Designing a minibinder against a SiaC family protein

The target is a SiaC family regulatory phosphoprotein domain-containing protein from Flavobacteriales, or possibly one domain of it: MELNNLQIEEGKNTPKVDWNLANELLVVSGKSFPENTKKFYNPLTDWLEKNQIKGKKTFEFYFYYLSSSSIIAVYQILKRLELAEENGAEIVVIWKFDQGDDDIKRIGLDYEKITSLTINHLCVGNN

The starting design is a minibinder of 89 residues: MSKKMKLFRRFGKAYYNADTDQEVDDFLDENEAEFAALYGPKAKEIVQFFVLHHKGAFQAKKESSGLEAVQDFFVDVFSQVFGVTDNDN

Modelled complex:
Amino acid sequence: MELNNLQIEEGKNTPKVDWNLANELLVVSGKSFPENTKKFYNPLTDWLEKNQIKGKKTFEFYFYYLSSSSIIAVYQILKRLELAEENGAEIVVIWKFDQGDDDIKRIGLDYEKITSLTINHLCVGNN
Amino acid sequence: MSKKMKLFRRFGKAYYNADTDQEVDDFLDENEAEFAALYGPKAKEIVQFFVLHHKGAFQAKKESSGLEAVQDFFVDVFSQVFGVTDNDN
């Protein structure tokens, strides 16, 4: 099986991406306030279109900031994951947020209401 | 302009003219069947999600621009959300 990965290092205002089909866990984490949201996120959407997701995969989203345009882009990623489920994949989403970050927590809860995905909400940290 | 885009122009106008969040919700409630017919049974919930979580951008546009610009912005945002383009005929 050929490995196809998408690795993006965390930038000042852009999250880290670590997507590899060989892994059980595929991660997006950090601050999402890109200067050009479409330019940053199109490679992620393209990766999902190019790489037919099969079997069980867990996608983890761990943001400490999301711009309003990033919220649209992440929604498009979730729609692609729904399509993968319709095509037979078993997708689990982890929506990870820091304790006390009510804004990020709410966004994850609201994504669950408007998608068919299984979203596990994971609070991290104490105090 | 398609029926789908015209609905979001009407919504942009309603948003531009609204003084309260309730007036925005009233538009969505009053037009729920049309949203569902054009965009599916969860359309109202999806729109409410983005009105909430994109609120800063919508409010800034309303405060800095006129009616047509707000309407264009609503079409732009919700065309991205639902995957509709201006070039579809």
């Amino acid at each position: 099986m050929e490995l196809n990965n998408l690795q993006i290092e965390e930038g000042k205002n852009t999250p880290k991406v670590d997507w590899n089909l060989a892994n059980e866990l595929l991660v997006v984490s950090g601050k999402s306030f890109p200067e050009n949201t479409k330019k940053f996120y199109n490679p992620l959407t393209d990766w999902l279109e190019k790489n037919q997701i099969k079997g069980k995969k867990t996608f983890e989203f761990y943001f400490y900031y999301l711009s309003s345009s990033s919220i649209i882009a992440v929604y498009q990623i979730l729609k692609r994951l729904e399509l993968a489920e319709e095509n037979g994949a078993e997708i689990v989403v982890i929506w990870k947020f820091d304790q006390g970050d009510d804004d990020i927590k709410r966004i994850g809860l609201d994504y669950e209401k408007i998608t068919s995905l299984t979203i596990n909400h994971l609070c991290v940290g104490n105090n | 302009m398609s029926k789908k885009m015209k609905l979001f122009r009407r919504f942009g106008k309603a948003y531009y003219n609204a003084d309260t969040d309730q007036e925005v919700d009233d538009f969505l409630d009053e037009n729920e069947a049309e949203f569902a017919a054009l965009y599916g049974p969860k359309a109202k919930e999806i729109v409410q999600f983005f009105v909430l979580h994109h609120k800063g951008a919508f409010q800034a546009k309303k405060e800095s621009s006129g009616l047509e610009a707000v309407q264009d912005f609503f079409v732009d945002v919700f065309s991205q959300v639902f995957g509709v383009t201006d070039n579809d005929n």

The site is mostly helical. Target residues I71, I72, Y75, I107, Y111 and I114 supply nonpolar and aromatic surface, while its K38, S68, Q76, R106, D110, K113 and T115 offer charged or polar groups. At the start, the binder presents I46, F49, F50, H53 and H54 from helix 3, and Q80 and V81 from helix 4. All structures and changes in binding described here are computed, not measured.

1. Is binding to the target diminished in the mutant carrying V51->L and F73->Y? No, it is predicted to be enhanced relative to the starting design. Neither position 51 in helix 3 nor position 73 in helix 4 holds a lasting contact with the target, before or after. Elsewhere, binder V77 comes to rest against target I72. The mutations may adjust how the two helices sit together, but the contacts do not show which one matters. Both are carried forward, and this mutant becomes the running best.

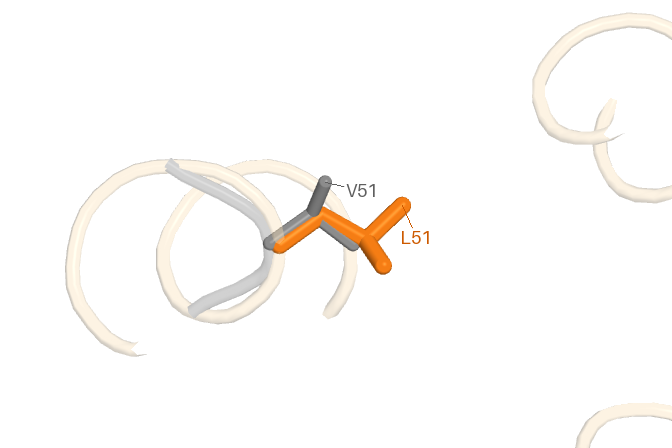
V51->L, with the old side chain in gray and the new in orange; target residues, blue in close-ups, are too distant to be drawn here. These views use one predicted model apiece and draw its polar contacts as dashes; a bond that most other predictions lack is treated as absent in the text.

2. Are E45->F and F50->Y, both in helix 3, expected to increase affinity for the target? No; a decrease is expected, and both are dropped. Binder E45 only grazes target I114, whereas F45 lies against target K113. Binder F50 meets target I71, I72 and Y75; as tyrosine it gains a hydrogen bond to target Q76 but lets go of I71. Binder H53 also loses packing against target I107 and D110, although binder K42 gains contacts with target I114 and T115. The helix may be shifting at a cost the new contacts cannot repay.

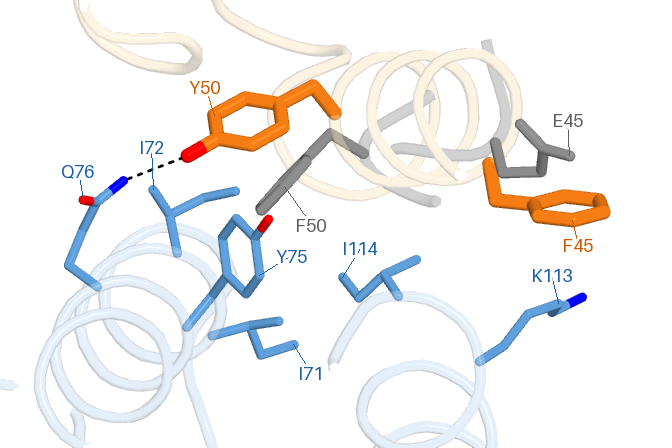
F50->Y and E45->F, with target I71, I72, Y75, Q76, K113 and I114.

3. Is the mutant with F49->G, H54->Y and V81->Q a poorer binder than the running best? Yes, it is predicted to be far poorer. In the running best, binder F49 sits among target I71, D110, Y111 and I114, binder H54 meets target S68 and I72, and binder V81 leans on target Y75. The mutant cannot be placed reliably, so its contacts are unknown. Glycine removes a whole aromatic side chain and tends to destabilize helices, which makes it a plausible cause, but the other mutations may share the blame.

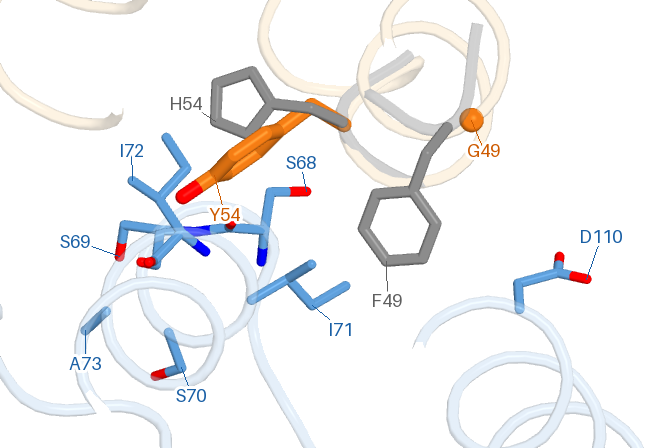
F49->G and H54->Y, overlaid on the running best's pose, with target S68 through A73 and D110.

4. What would you expect D76->W and V81->E, both in helix 4, to do to binding, if anything? They are predicted to weaken it greatly. Binder D76 brushes target K38, and the larger tryptophan finds no stable partner. Binder V81 rests on target Y75 and makes a backbone hydrogen bond to target Q76; glutamate loses both and merely skims target I72 and Q76. Binder F50 and H53 also lose some packing. A charge probably suits this nonpolar patch badly, though its effect is not separated from that of W76.

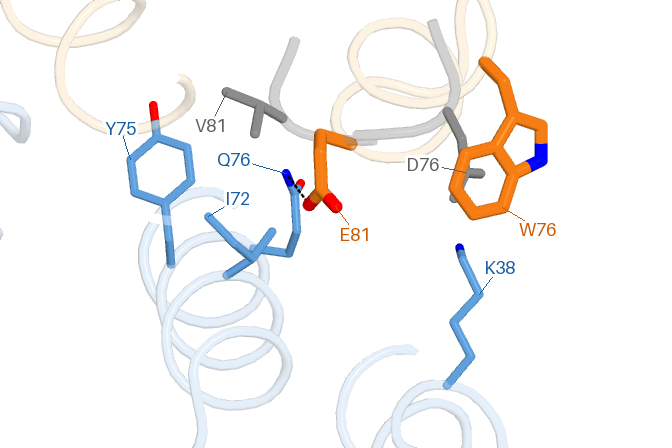
V81->E and D76->W, with target K38, I72, Y75 and Q76.

5. Is binding diminished in the F50->H mutant? Yes, predicted binding falls sharply. The histidine still reaches target I72 and Y75 but, unlike phenylalanine, misses I71. On helix 4, binder V77 parts from target I72 and binder Q80 from target K38. As this is a lone mutation, the loss traces to position 50. A smaller, more polar ring seems unable to cover this hydrophobic surface as phenylalanine does.

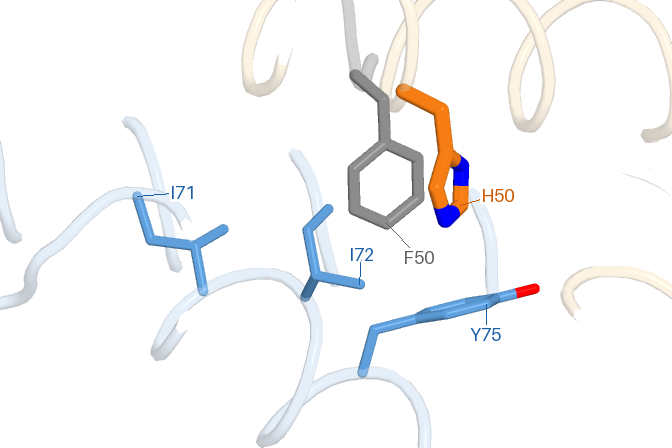
F50->H, with target I71, I72 and Y75.

6. Are L52->F and H54->V, in helix 3, expected to increase affinity? No; essentially no change is expected, and neither is kept. Binder L52 lies just within reach of target R106 and D110, and F52 settles against R106. Binder H54 contacts target S68 and I72 and hydrogen bonds to the S68 backbone; valine gives up that bond and touches target S68 and I71. Either both mutations matter little or their effects cancel.

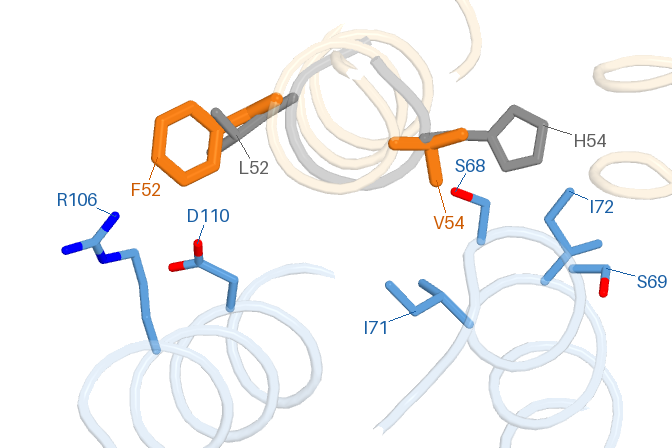
H54->V and L52->F, with target S68, S69, I71, I72, R106 and D110.

7. Is the F50->M mutant a poorer binder than the running best? Yes, a much poorer one in the prediction. Methionine keeps target I72 but loses the contacts that phenylalanine makes with target I71 and Y75. Binder V77 and Q80 again lose their packing. Methionine is hydrophobic, so that property alone is not enough here: the broad, flat shape of the phenyl ring probably matters too.

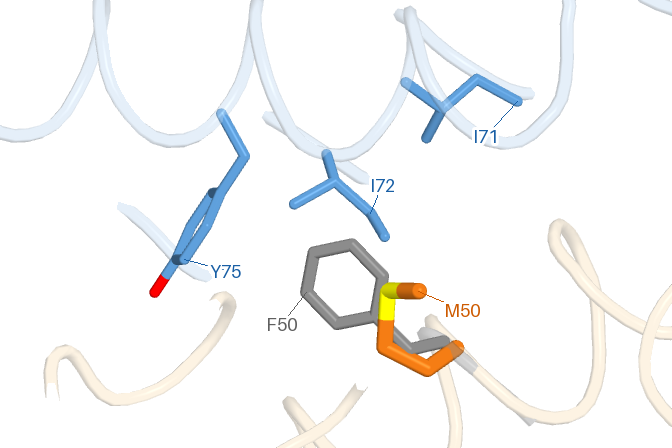
F50->M, with target I71, I72 and Y75.

8. What do you expect H53->K, A57->D and V81->L to do to the strength of binding? The prediction is a severe weakening. Binder H53 normally nestles against target I71, R106, I107 and D110, with a hydrogen bond to D110. Binder A57 grazes target S68, and binder V81 meets target Y75. No dependable arrangement of the mutant complex emerges. Lysine could in principle pair with target D110, yet it may not replace the ring's packing; with three mutations at once, the cause stays open.

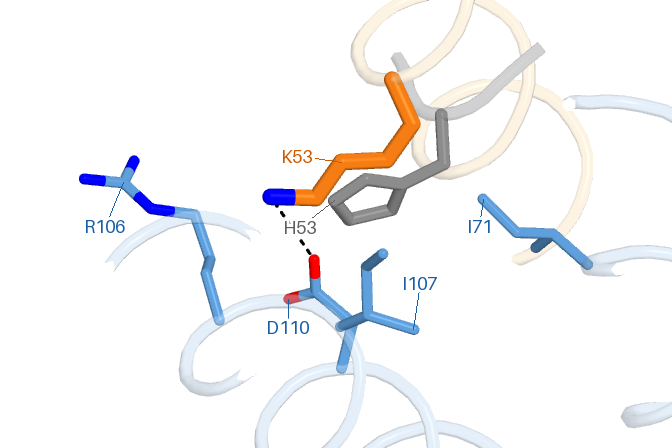
H53->K, with target I71, R106, I107 and D110.

9. Is binding diminished by V81->L alone? Yes, the computed loss is large. Like valine, leucine touches target Y75 and keeps the backbone hydrogen bond to target Q76, so the local contacts do not explain it. Farther off, binder V77 leaves target I72, binder H53 loses packing against target D110, and binder H54 loses its hydrogen bond to target S68. The longer side chain may nudge the binder out of its fit.

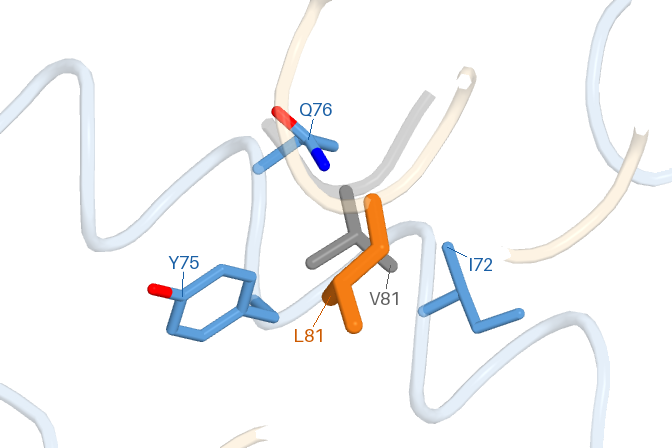
V81->L, with target I72, Y75 and Q76.

10. Is L52->K expected to increase affinity for the target? No; affinity is expected to stay about level, so the running best stands. Where leucine only brushes target R106 and D110, lysine lies along R106 and forms a salt bridge with D110. Exposed salt bridges often yield little, because both charges already interact well with water, and the positive R106 may offset some of the attraction.

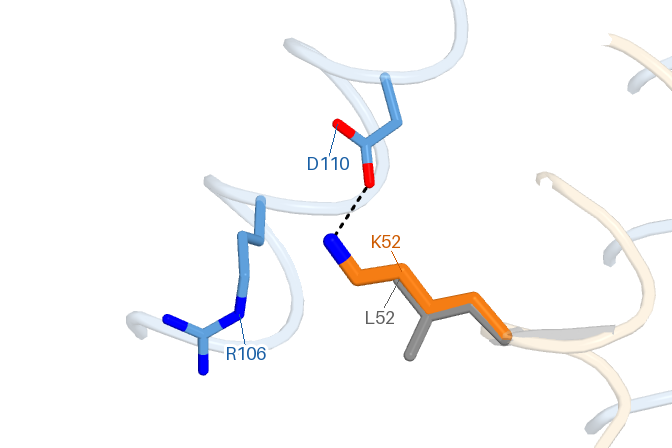
L52->K, with target R106 and D110.

11. Is the E45->S mutant a poorer binder than the running best? No, it is modelled as an equivalent binder, and it is not adopted. Glutamate and serine both make only glancing contact with target I114. Binder K42 gains a hydrogen bond to the backbone of target T115, without evident benefit. Position 45 appears peripheral enough to give up its charge harmlessly.

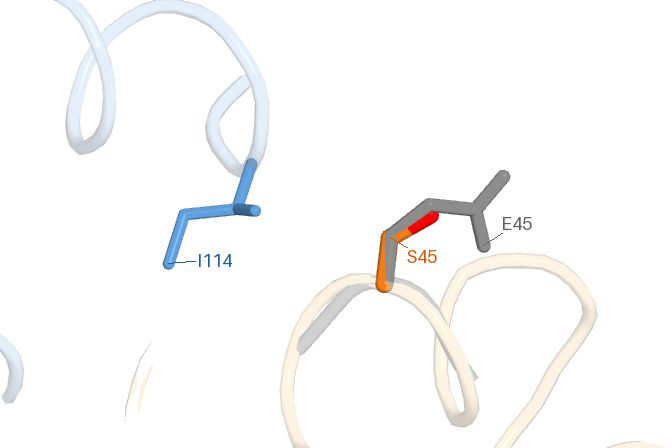
E45->S, with target I114.

12. What effect on binding, if any, would you expect from K42->E and F49->N? They are predicted to weaken it drastically. Binder K42, in a loop, sits at the fringe of target K113, I114 and T115, whereas binder F49 is closely engaged with target I71, D110, Y111 and I114. The mutant's placement is too uncertain to read contacts from. Trading that ring for a small polar amide is the likelier cause, though the charge reversal may contribute.

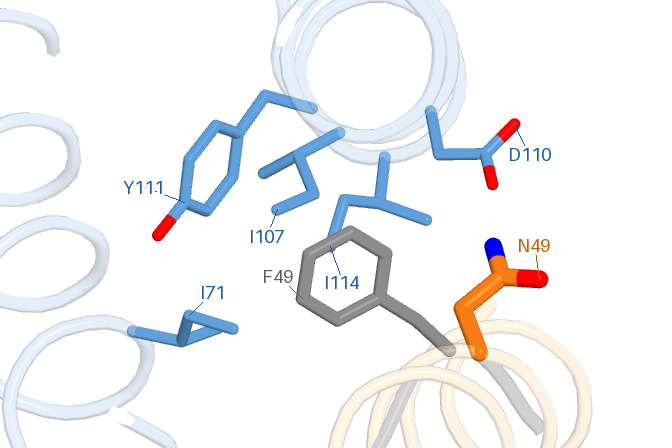
F49->N, overlaid on the running best's pose, with target I71, I107, D110, Y111 and I114.

13. Is binding diminished when L52->F is made alone? Yes, it is predicted to be diminished. Leucine's light contact with target R106 and D110 becomes a light contact with R106 only. Binder I46 gains target Y75 and binder H54 gains a hydrogen bond to target S68, so the contacts give no clear reason for the decline. Since mutant 6 comes out level with this same mutation, its H54->V may be compensating.

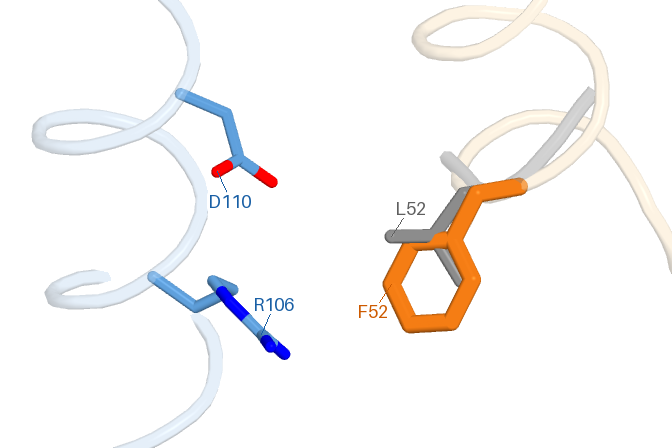
L52->F, with target R106 and D110.

14. Are Q80->L and V81->T expected to raise affinity? No; a large decrease is expected. Binder position 80 exchanges its contact with target K38 for one with target I72. Binder T81 touches target Y75 as valine does, and both positions keep their backbone hydrogen bonds to target Q76. Threonine resembles valine in shape but brings a hydroxyl to a nonpolar contact. That, or the departure from target K38, could account for the loss.

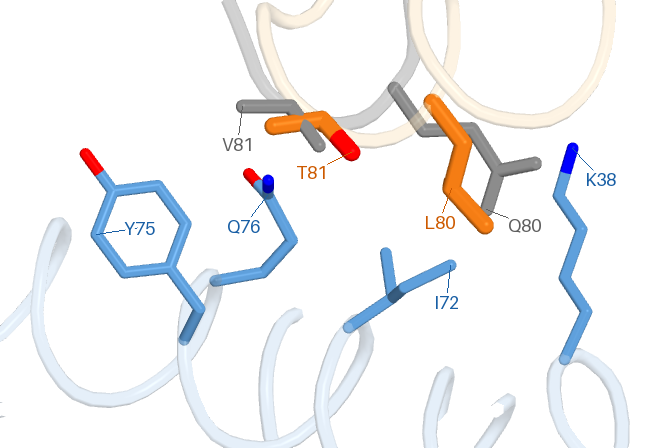
V81->T and Q80->L, with target K38, I72, Y75 and Q76.

15. Is the H54->M mutant a poorer binder than the running best? No, it is predicted to be a better binder, and it becomes the running best. Methionine keeps histidine's contacts with target S68 and I72 but lacks its hydrogen bond to the S68 backbone, and binder H53 slips away from target I71. A flexible nonpolar chain may fit against target I72 well enough to outweigh those losses. This agrees with the hint that valine is useful at position 54.

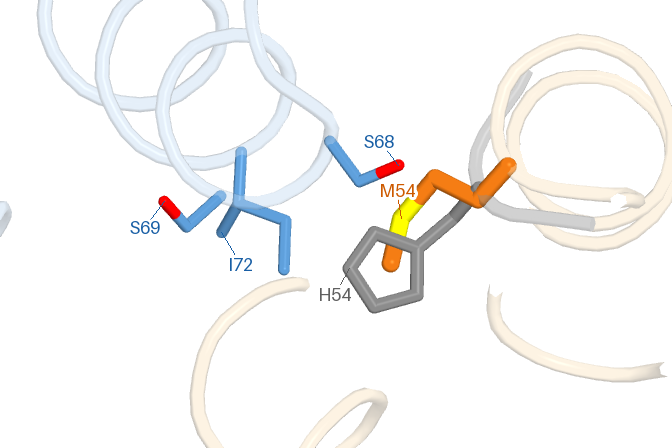
H54->M, with target S68, S69 and I72.

16. What would you expect F27->W, Y39->L and L52->K to do to binding? They are predicted to strengthen it, and all three join the running best. Binder positions 27 and 39, in helix 2, have no persistent target contact in either form. Binder K52 turns leucine's faint touch on target D110 into a salt bridge, while lying near the like charge of target R106. Because L52->K alone is neutral in mutant 10, the gain may arise indirectly from helix 2, or depend on the combination, which now includes binder M54.

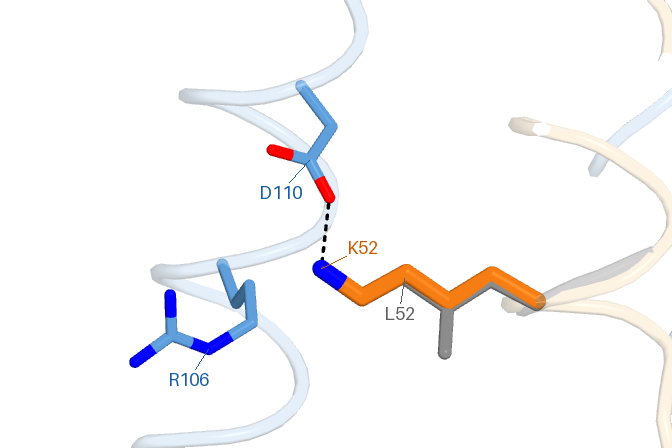
L52->K, with target R106 and D110.

17. Is binding diminished in the mutant with E45->R, F50->H and V81->Y? Yes, modelled binding is greatly diminished. Binder position 45 stays marginal, with arginine skimming target K113 and I114. Histidine at binder position 50 again misses target I71. Binder Y81 keeps valine's contact with target I72 but loses Y75, and its backbone hydrogen bond moves from target Q76 to K79. Binder H53 also loses packing against target R106 and I107. F50->H is very costly alone in mutant 5, so the other two mutations cannot be judged here.

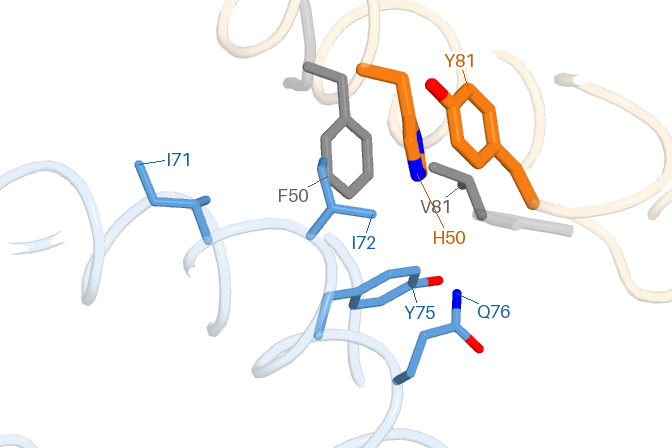
V81->Y and F50->H, with target I71, I72, Y75 and Q76.

18. Are M5->K, L39->F and V77->I expected to increase affinity? No; little or no change is expected, and they are left out. Binder positions 5 and 39, in helices 1 and 2, make no sustained contact with the target before or after. In helix 4, I77 meets target I72 just as valine does. Binder K42 adds a hydrogen bond to the backbone of target T115, and binder K52 settles against target R106, with no apparent net gain.

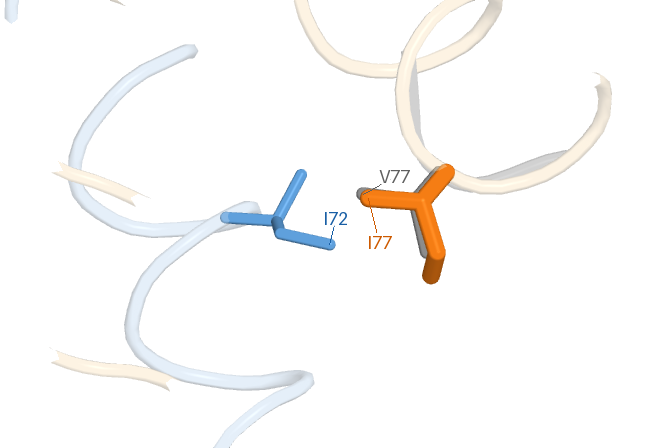
V77->I, with target I72.

The best design overall is mutant 16, which carries F27->W, Y39->L, V51->L, L52->K, H54->M and F73->Y. It is predicted to bind far better than the starting design, and its interface is modelled with confidence.

Its sequence is: MSKKMKLFRRFGKAYYNADTDQEVDDWLDENEAEFAALLGPKAKEIVQFFLKHMKGAFQAKKESSGLEAVQDYFVDVFSQVFGVTDNDN

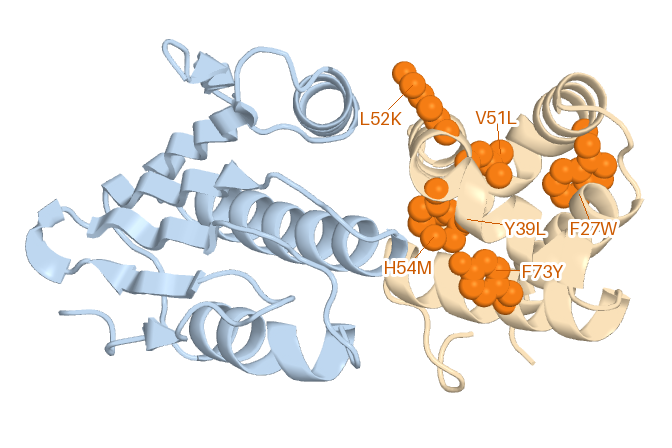
The whole final complex, with the target in pale blue, the binder in pale orange and the side chains that differ from the start as orange spheres.

The predictions favor a binder that covers this target's nonpolar surface with closely fitted side chains from helices 3 and 4. Binder F49 spans target I71, D110, Y111 and I114, and binder F50 covers target I71, I72 and Y75, with binder I46 and V77 adding hydrophobic contact. Phenylalanine is favored at both 49 and 50, though only position 50 is tested alone. Position 81 does best with small, nonpolar valine, which, like binder Q80, makes a backbone hydrogen bond to target Q76. Position 54 prefers methionine to histidine. Binder H53 combines packing with a hydrogen bond to target D110 and seems worth keeping, while position 52 accepts lysine and position 45 accepts serine.

The predictions argue against small or polar replacements for binder F49, histidine or methionine at 50, extra bulk or polarity at 81, and phenylalanine introduced alone at 52. They suggest that positions away from the interface are worth exploring, and that a new hydrogen bond or salt bridge is no reason to give up a good hydrophobic fit.